# An antibody Fv against a cyclic di-GMP-binding protein

The target was a cyclic diguanosine monophosphate-binding protein from Gammaproteobacteria. Its site was a face of β-strands and adjoining loops, where hydrophobic side chains lay among charged ones.

Target sequence: MSDERRRFTRVPFDAETVLQQDALDISVQLVDISLRGLLVLRPAEWERANPNEPFLAIIDLSEGNRIRMEASLVHAEEGLVGFRCDHIDLDSISHLRRLVELNLGDEASLERELGTLLEPPEEA

Starting Fv: VH: QVQLVQSGAEVKKPGSSVKVSCKASGYTFTDHDMHWVRQAPGQGLEWIGVIDPEDGETAYNQKFKGRATITADKSTSTAYMELSSLRSEDTAVYYCARAVPHVSPGRQLLDVWGQGTLVTVSS VL: QIQLTQSPSSLSASVGDRVTITCSASSSIDLVYWYQQKPGKAPKAWIYKTNIVLSGVPSRFSGSGSGTDYTLTISSLQPEDFATYYCQQHDGDLLTFGGGTKVEIK

The predicted pose of the binder on its target:
Amino acid sequence: MSDERRRFTRVPFDAETVLQQDALDISVQLVDISLRGLLVLRPAEWERANPNEPFLAIIDLSEGNRIRMEASLVHAEEGLVGFRCDHIDLDSISHLRRLVELNLGDEASLERELGTLLEPPEEA
Amino acid sequence: QVQLVQSGAEVKKPGSSVKVSCKASGYTFTDHDMHWVRQAPGQGLEWIGVIDPEDGETAYNQKFKGRATITADKSTSTAYMELSSLRSEDTAVYYCARAVPHVSPGRQLLDVWGQGTLVTVSS
Amino acid sequence: QIQLTQSPSSLSASVGDRVTITCSASSSIDLVYWYQQKPGKAPKAWIYKTNIVLSGVPSRFSGSGSGTDYTLTISSLQPEDFATYYCQQHDGDLLTFGGGTKVEIK
Repeated sequence: MSDERRRFTRVPFDAETVLQQDALDISVQLVDISLRGLLVLRPAEWERANPNEPFLAIIDLSEGNRIRMEASLVHAEEGLVGFRCDHIDLDSISHLRRLVELNLGDEASLERELGTLLEPPEEA
Repeated sequence: QVQLVQSGAEVKKPGSSVKVSCKASGYTFTDHDMHWVRQAPGQGLEWIGVIDPEDGETAYNQKFKGRATITADKSTSTAYMELSSLRSEDTAVYYCARAVPHVSPGRQLLDVWGQGTLVTVSS
Repeated sequence: QIQLTQSPSSLSASVGDRVTITCSASSSIDLVYWYQQKPGKAPKAWIYKTNIVLSGVPSRFSGSGSGTDYTLTISSLQPEDFATYYCQQHDGDLLTFGGGTKVEIK
């Protein structure tokens, strides 16, 4: 079915995301995520990574919930870096499915359902 | 490093056909859709169509349906766009452009572009 | 087929000005992508899914919108922002580009 491609409108702004590789630990901005992989903004430290070796992506949702994903680089461009999910544990899959479902909702529904996960700073 | 290298400029007569090639390197060719976009001199971008190189499935802008044929050769990592029954209005730079990976939810963003191929249609 | 109308088609502004480019869809769509194109060059991806500014894009750029109306804003125009900007939408596998907005510095 040609409609199998998913639509995404938003990603939680406060989900801290880290890419790990050996001793390397790079904070990144999560741009988009699906059950099959993720996109991040290209970090300034990207040149320190080995693109031919696997990464561990860690997405910290609020209140101690997190997603741990073993990921392989699929593409790295000036603006974006994309990864395929190679392995994800059962606890992480549950959190990932919830995150993906919330990314499909409208803004008001997303904020209501996420509560502490998507609570943006009210003061800058 | 990711590259899309297109075939060279062409001069064609009205009524003939042109086939532009786009050779991909530096990534897994079948993980990404390949799009074709043209730009007439001094004009904006016009989408022609797309192919998924994995299964050969295509979609076309209705304006070009019946004249444009997009194909891909997995063994050479090369996409092709053929446009038939050429008119002077088809004079343009033709680009191939790679979409972000199929696994990405934002698969309709065109993240890497070829250098462009000028096709000139004149009598 | 959905059409995207960009306005203005061209504009001229001074360094430091706030510039707003609009992209209007013929019917409701979910999101747009934005591209920057310098003369003689292929376009570059600039803004992802309406409001996510890509790495390497200056922070003075932002995007917003929903439904039929979308904008790209440059908060303080700089000389290097001289380019043509295109919005793009998709309907399934089908893409549509706006007509472009050419930005010139006075």

Binder residues carry H: or L: for the heavy or light chain, and target residues have no prefix. Numbering runs sequentially along each chain rather than following an antibody scheme. All structures and outcomes here were computed, not measured in an experiment.

In the starting model, CDR-H3 lay across Ser34, Leu39, Val74 and His75, while CDR-L2 and the nearby framework met Val31, Asp32, Arg42, Gly79 and Leu80. Each step mutated the best design so far, called the template, and was compared with it.

## CDR-H3 and the strand face

In step 1, the variant with H:P101I, H:D111K and L:D93W lost much predicted strength against the template. H:Pro101 had rested on Val74 and His75, H:Asp111 had sat near the like-charged Glu77, and L:Asp93 had made no steady contact. The variant could not be placed reliably, so any benefit from reversing the charge near Glu77 remained unknown.

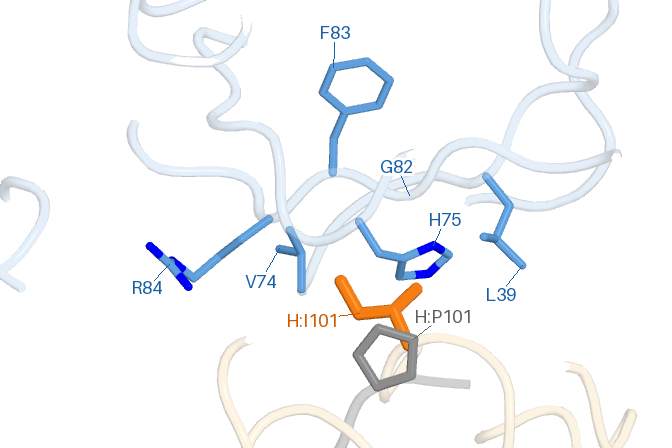
H:P101I near Leu39, Val74 and His75, with the old side chain gray, the new one orange and target residues blue. Here and below, any dashes link polar atoms that lie close in one sampled model; a bond that most other predictions lack is treated as absent in the text.

In step 2, H:A99Q with H:S104T seemed favorable to predicted binding. H:Ser104 had touched Leu39, and threonine, with its extra methyl group, reached Asp32 too. Position H:99 made no steady contact either way. The pose shifted, bringing H:Pro101 onto Leu39 and costing H:Arg98 its salt bridge to Glu77. Closer packing may have helped, though neither mutation could be credited alone. Both entered the template.

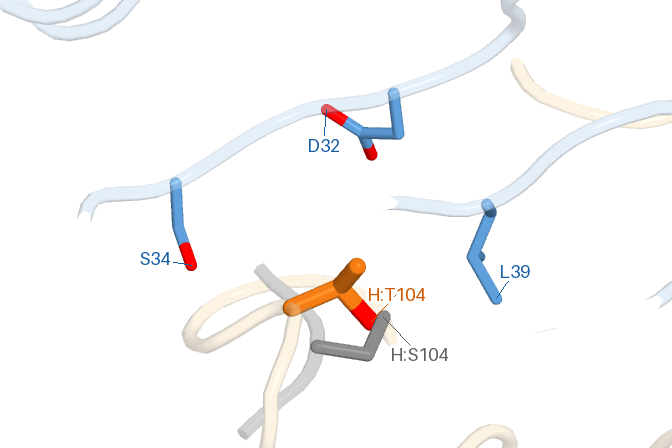
H:S104T beside target Asp32, Ser34 and Leu39.

The finding of step 3 was that H:G106D, H:R107S and H:Q108R together weakened the modelled interaction. H:Arg107 had formed a salt bridge with Asp32, which serine only grazed. H:Asp106 brushed Arg6 and Arg10, and H:Arg108 found no steady partner. The shifted pose added salt bridges to Arg5 and Arg6 but pulled H:Pro101 off Leu39 and H:Thr104 off Asp32, apparently a poor trade.

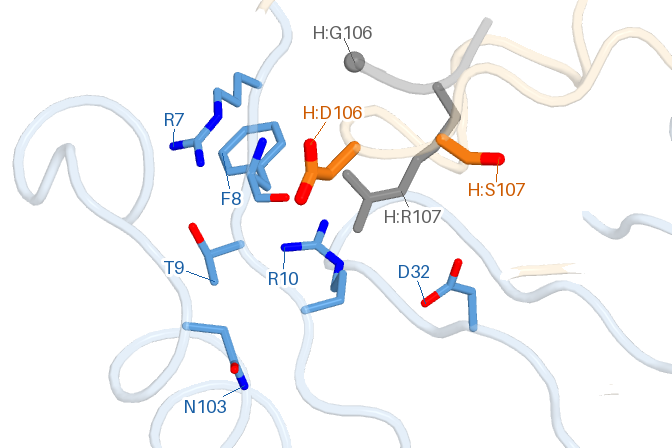
H:R107S and H:G106D near target Phe8, Thr9, Arg10 and Asp32.

## CDR-L2 and the heavy-chain loops

In step 4, the outcome of H:R107Y with L:S55Y was a large loss of predicted binding. Tyrosine could not replace the charge that H:Arg107 had offered Asp32. L:Ser55 had fitted against Arg42 and Gly79, hydrogen-bonding to the Arg42 backbone, where a ring may have been too bulky. No dependable pose emerged to confirm either explanation.

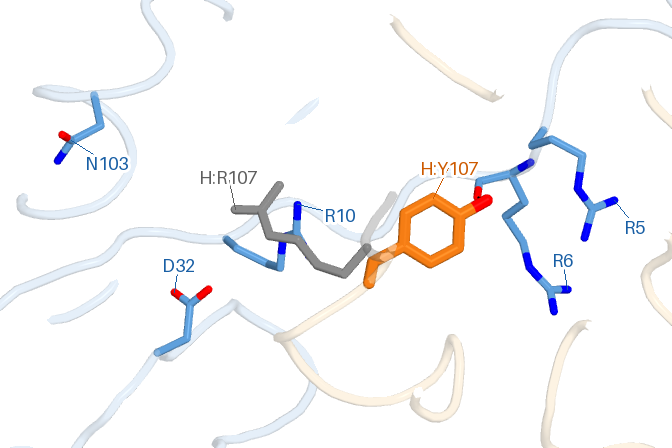
H:R107Y with target Arg5, Arg6, Arg10 and Asp32.

In step 5, the variant with L:I52V, L:L54I and L:S55N was severely impaired in predicted binding. L:Ile52 had contacted Val31, L:Leu54 had met Leu80, and L:Ser55 had held the Arg42 backbone. These mild mutations left no reliable pose, suggesting that CDR-L2 depended on side-chain shape as well as chemical class.

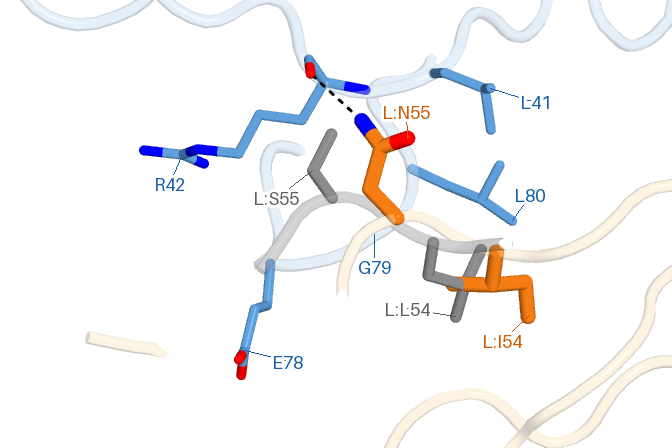
L:S55N and L:L54I near target Arg42, Gly79 and Leu80.

In step 6, the H:G56D variant roughly kept the predicted strength of the template. Neither glycine nor aspartate at this CDR-H2 position engaged the target steadily, which probably explained the tolerance. A backbone hydrogen bond appeared between L:Ser55 and Gly79, but the mutation was not retained.

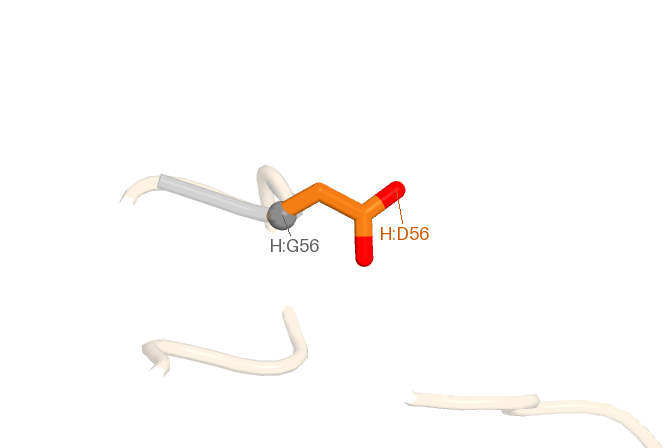
H:G56D, with the old binder laid onto the new pose and no target residue close enough to draw.

## CDR-H3 around Asp32 and Leu39

In step 7, placing H:H102Q, H:G106D and H:R107S in the template appeared to favor computed binding. H:Ser107 hydrogen-bonded to Asp32 in place of the arginine's salt bridge. H:Gln102 and H:Asp106, at previously unengaged positions, skimmed Arg36 and Phe8 respectively. H:Val103 exchanged Arg36 and Arg84 for Asp32 and Ile33, and H:Arg98 regained Glu77. Two of these mutations had featured in step 3, so the difference lay in adding H:H102Q, omitting H:Q108R, or both. This variant became the template.

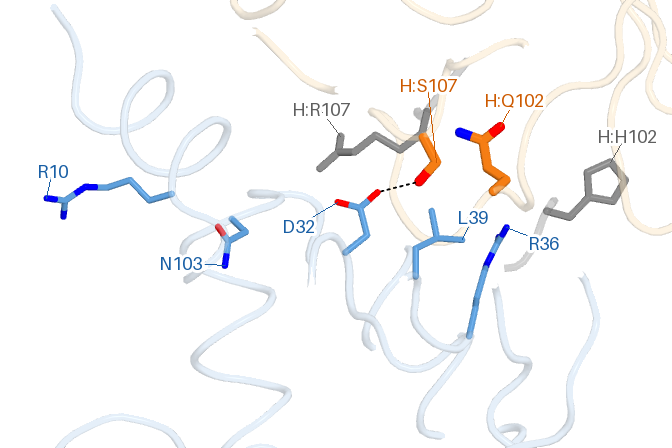
H:R107S and H:H102Q with target Arg10, Asp32, Arg36 and Leu39.

Step 8 showed that H:S107D with L:S55T greatly weakened the predicted interaction. Both serines had made hydrogen bonds, H:Ser107 to Asp32 and L:Ser55 to the Arg42 backbone. Aspartate might have repelled Asp32, and threonine might have crowded the loop, but the variant had no trustworthy pose in which to check.

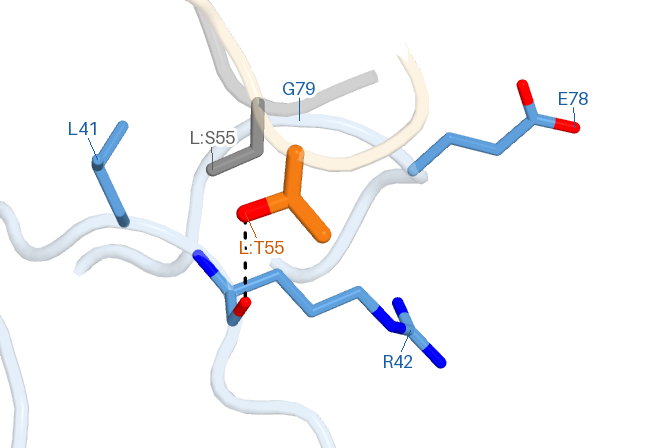
L:S55T beside target Leu41, Arg42, Glu78 and Gly79.

In step 9, the result of H:T104H alone was a steep fall in predicted binding. Threonine had lain against Asp32, whereas histidine met Leu38 and Leu39 in a shifted pose. H:Val103 lost Gly37 and Leu38, and H:Ser107 lost its hydrogen bond to Asp32. The larger ring seemed to make its contacts at its neighbors' expense.

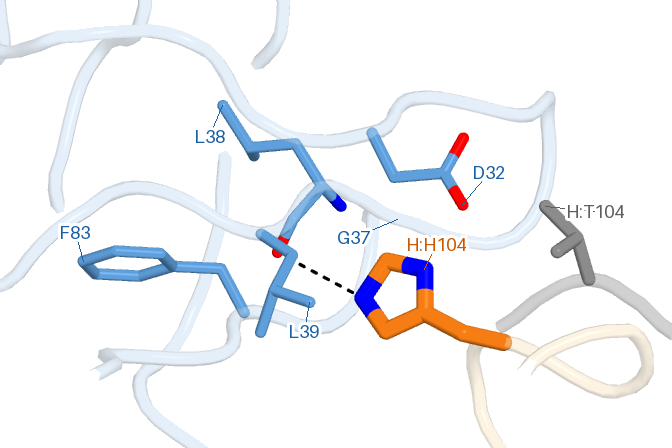
H:T104H near target Asp32, Leu38 and Leu39, with the old binder laid onto the new pose.

In step 10, modelled binding of the variant with H:V100S, H:P101I and H:V103L was greatly impaired. H:Val100 had lightly touched Leu39, His75 and Leu80, and serine grazed only His75. H:Ile101 kept Val74 and His75 but lacked the proline's contact with Leu39. H:Leu103 kept the backbone hydrogen bond to Ser34 but gave up Asp32 and Ile33. Thinner packing was a plausible cause, with no single mutation isolated.

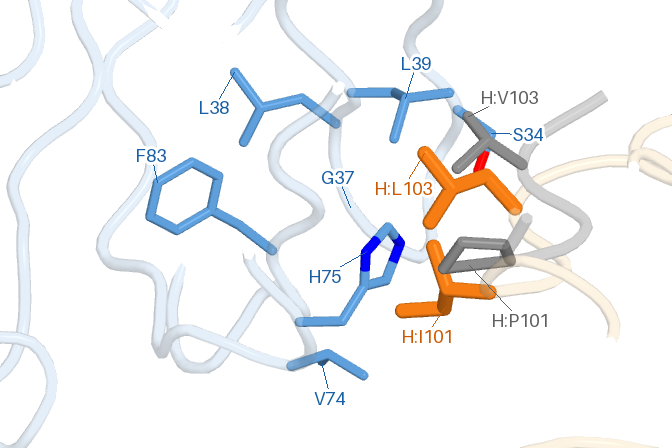
H:V103L and H:P101I with target Ser34, Leu39, Val74 and His75.

## The base of CDR-H3

In step 11, the H:L110P variant gained greatly in predicted strength over the template. Neither leucine nor proline made steady contact with the target. Elsewhere, H:Val100 settled on His75 and L:Lys44 formed a salt bridge with Glu78, while H:Val2 left Glu77. Proline restricts the backbone and may have held the loop in a suitable shape, although the contacts did not establish this. The mutation was carried forward.

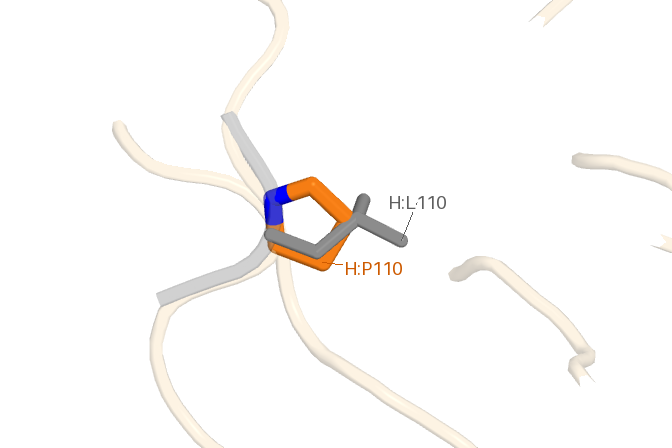
H:L110P, with no target residue close enough to draw.

## CDR-L1, CDR-L3 and the CDR-H3 tip

In step 12, L:S28P seemed inconsequential for predicted binding. Serine had brushed Arg6, and the proline backbone hydrogen-bonded to Arg5. That new bond apparently added little, and the template stayed as it was.

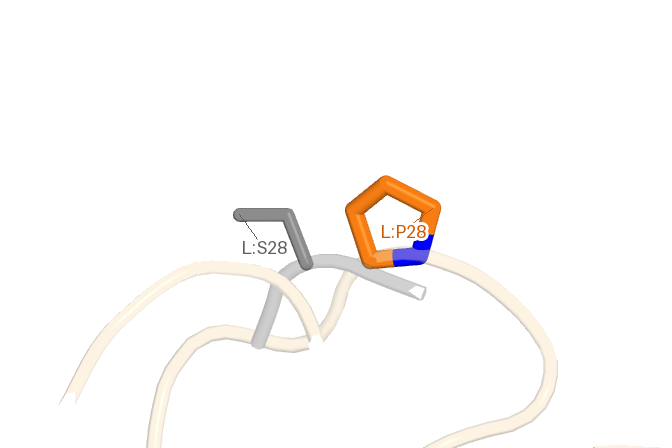
L:S28P, with no target residue within drawing range.

The point to note from step 13 was that H:V103L with L:G92Y sharply weakened the computed interaction. L:Tyr92 reached Arg5, where glycine had had no steady partner. H:Leu103 retained Ser34 and Leu39 but lost Asp32, Ile33, Gly37 and Leu38. The pose shifted, and L:Lys44 parted from Glu78. As in step 10, leucine seemed to fit less well than the shorter, β-branched valine, though it was never tried alone.

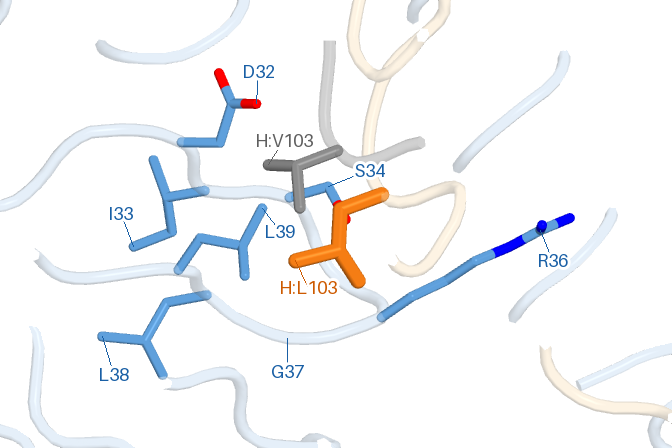
H:V103L among target Asp32, Ile33, Ser34, Gly37, Leu38 and Leu39.

In step 14, L:H90N brought no real change in predicted binding. This CDR-L3 position had no steady target contact before or after. L:Tyr48 picked up Leu80 without evident benefit, and the mutation was not kept.

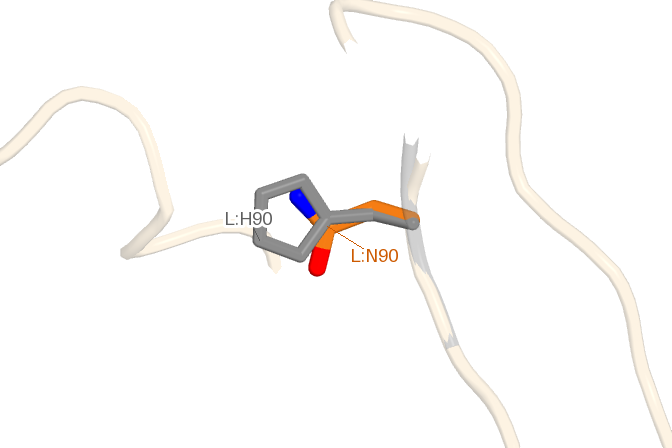
L:H90N, with the old binder laid onto the new pose and no target residue near enough to show.

In step 15, the variant with H:Q102A, L:L31N and L:H90N was impaired in modelled binding. Position H:102 still grazed Arg36, L:31 still grazed Arg10, and L:90 remained unengaged, so the contacts did not explain the loss. Since L:H90N had been neutral alone, the cause probably lay in the other mutations or in the combination.

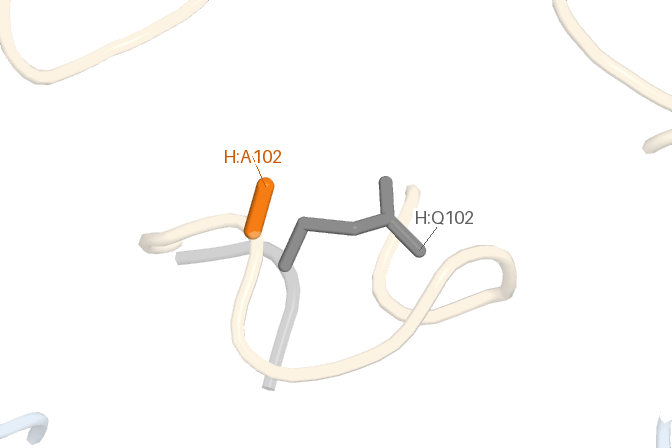
H:Q102A, with no target residue close enough to draw.

## Polar contacts at Asp32 and Glu77

In step 16, the variant with H:D106A and L:Y48V fell far below the template in predicted strength. H:Asp106 had by then been hydrogen-bonded to Thr9, whereas alanine lay against Asp32 and bonded to it through the backbone. The framework residue L:Tyr48 had covered Val31 and Asp32 and hydrogen-bonded to the latter, but valine only skimmed Val31 and Leu80. The pose shifted, taking H:His32 away from Val74 and His75. Losing either polar side chain could have been responsible.

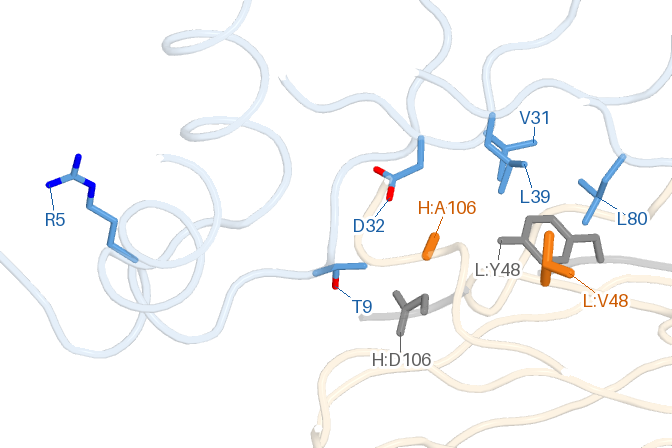
L:Y48V and H:D106A with target Thr9, Val31, Asp32 and Leu80.

In step 17, H:R98T, L:I29K and L:H90E together appeared highly unfavorable to predicted binding. H:Arg98 had made a hydrogen bond to His75 and a salt bridge to Glu77, while L:Ile29 had only brushed Arg6 and L:His90 had had no steady contact. Removing the arginine was a plausible cause, but either new light-chain charge could also have interfered, and the variant could not be positioned with confidence.

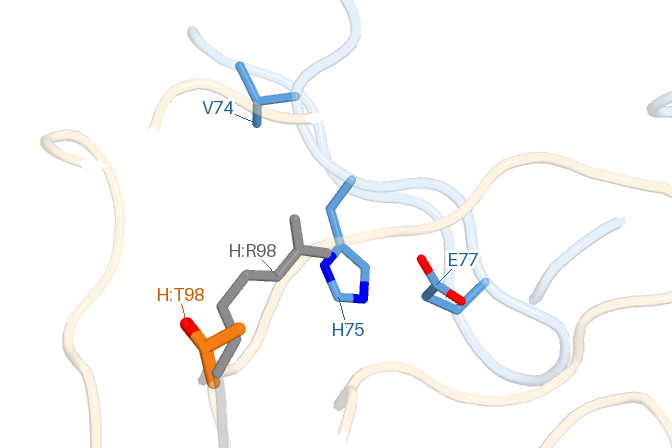
H:R98T near target Val74, His75 and Glu77, with the variant laid onto the earlier design's pose.

## The whole interface

The best design was the template from step 11, predicted to bind far better than the start. It carried H:A99Q, H:H102Q, H:S104T, H:G106D, H:R107S and H:L110P, with the light chain unchanged.

Final Fv: VH: QVQLVQSGAEVKKPGSSVKVSCKASGYTFTDHDMHWVRQAPGQGLEWIGVIDPEDGETAYNQKFKGRATITADKSTSTAYMELSSLRSEDTAVYYCARQVPQVTPDSQLPDVWGQGTLVTVSS VL: QIQLTQSPSSLSASVGDRVTITCSASSSIDLVYWYQQKPGKAPKAWIYKTNIVLSGVPSRFSGSGSGTDYTLTISSLQPEDFATYYCQQHDGDLLTFGGGTKVEIK

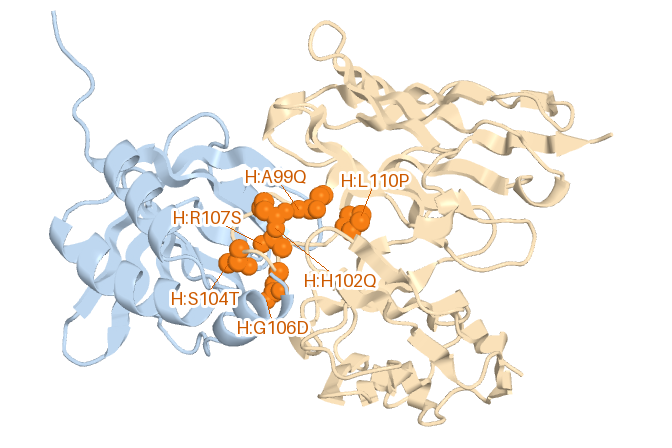
The final complex, with the target pale blue, the binder pale orange and side chains that differ from the start as orange spheres.

The predictions favored compact CDR-H3 side chains on the strand face: H:Val100 and H:Pro101 over Leu39 and His75, H:Val103 against Ile33, Gly37 and Leu38, and H:Thr104 beside Asp32. Proline at H:110 gave the only gain traced to a single mutation, apparently indirectly.

They also favored complementary partners for the target's acids. Asp32 took hydrogen bonds from H:Ser107 and L:Tyr48 and a salt bridge from L:Lys49, while H:Arg98 paired with Glu77 and L:Lys44 with Glu78. In CDR-L2, the preferred set was aliphatic L:Ile52 and L:Leu54 on Val31 and Leu80, with small L:Ser55 at the Arg42 backbone.

The clearest thing to avoid in these models was the bulky histidine at H:104. Variants with isoleucine at H:101, leucine at H:103, aspartate or tyrosine at H:107, a larger residue at L:55, or a replacement for L:Tyr48 or H:Arg98 were also predicted to bind far worse, although each of those mutations came with others.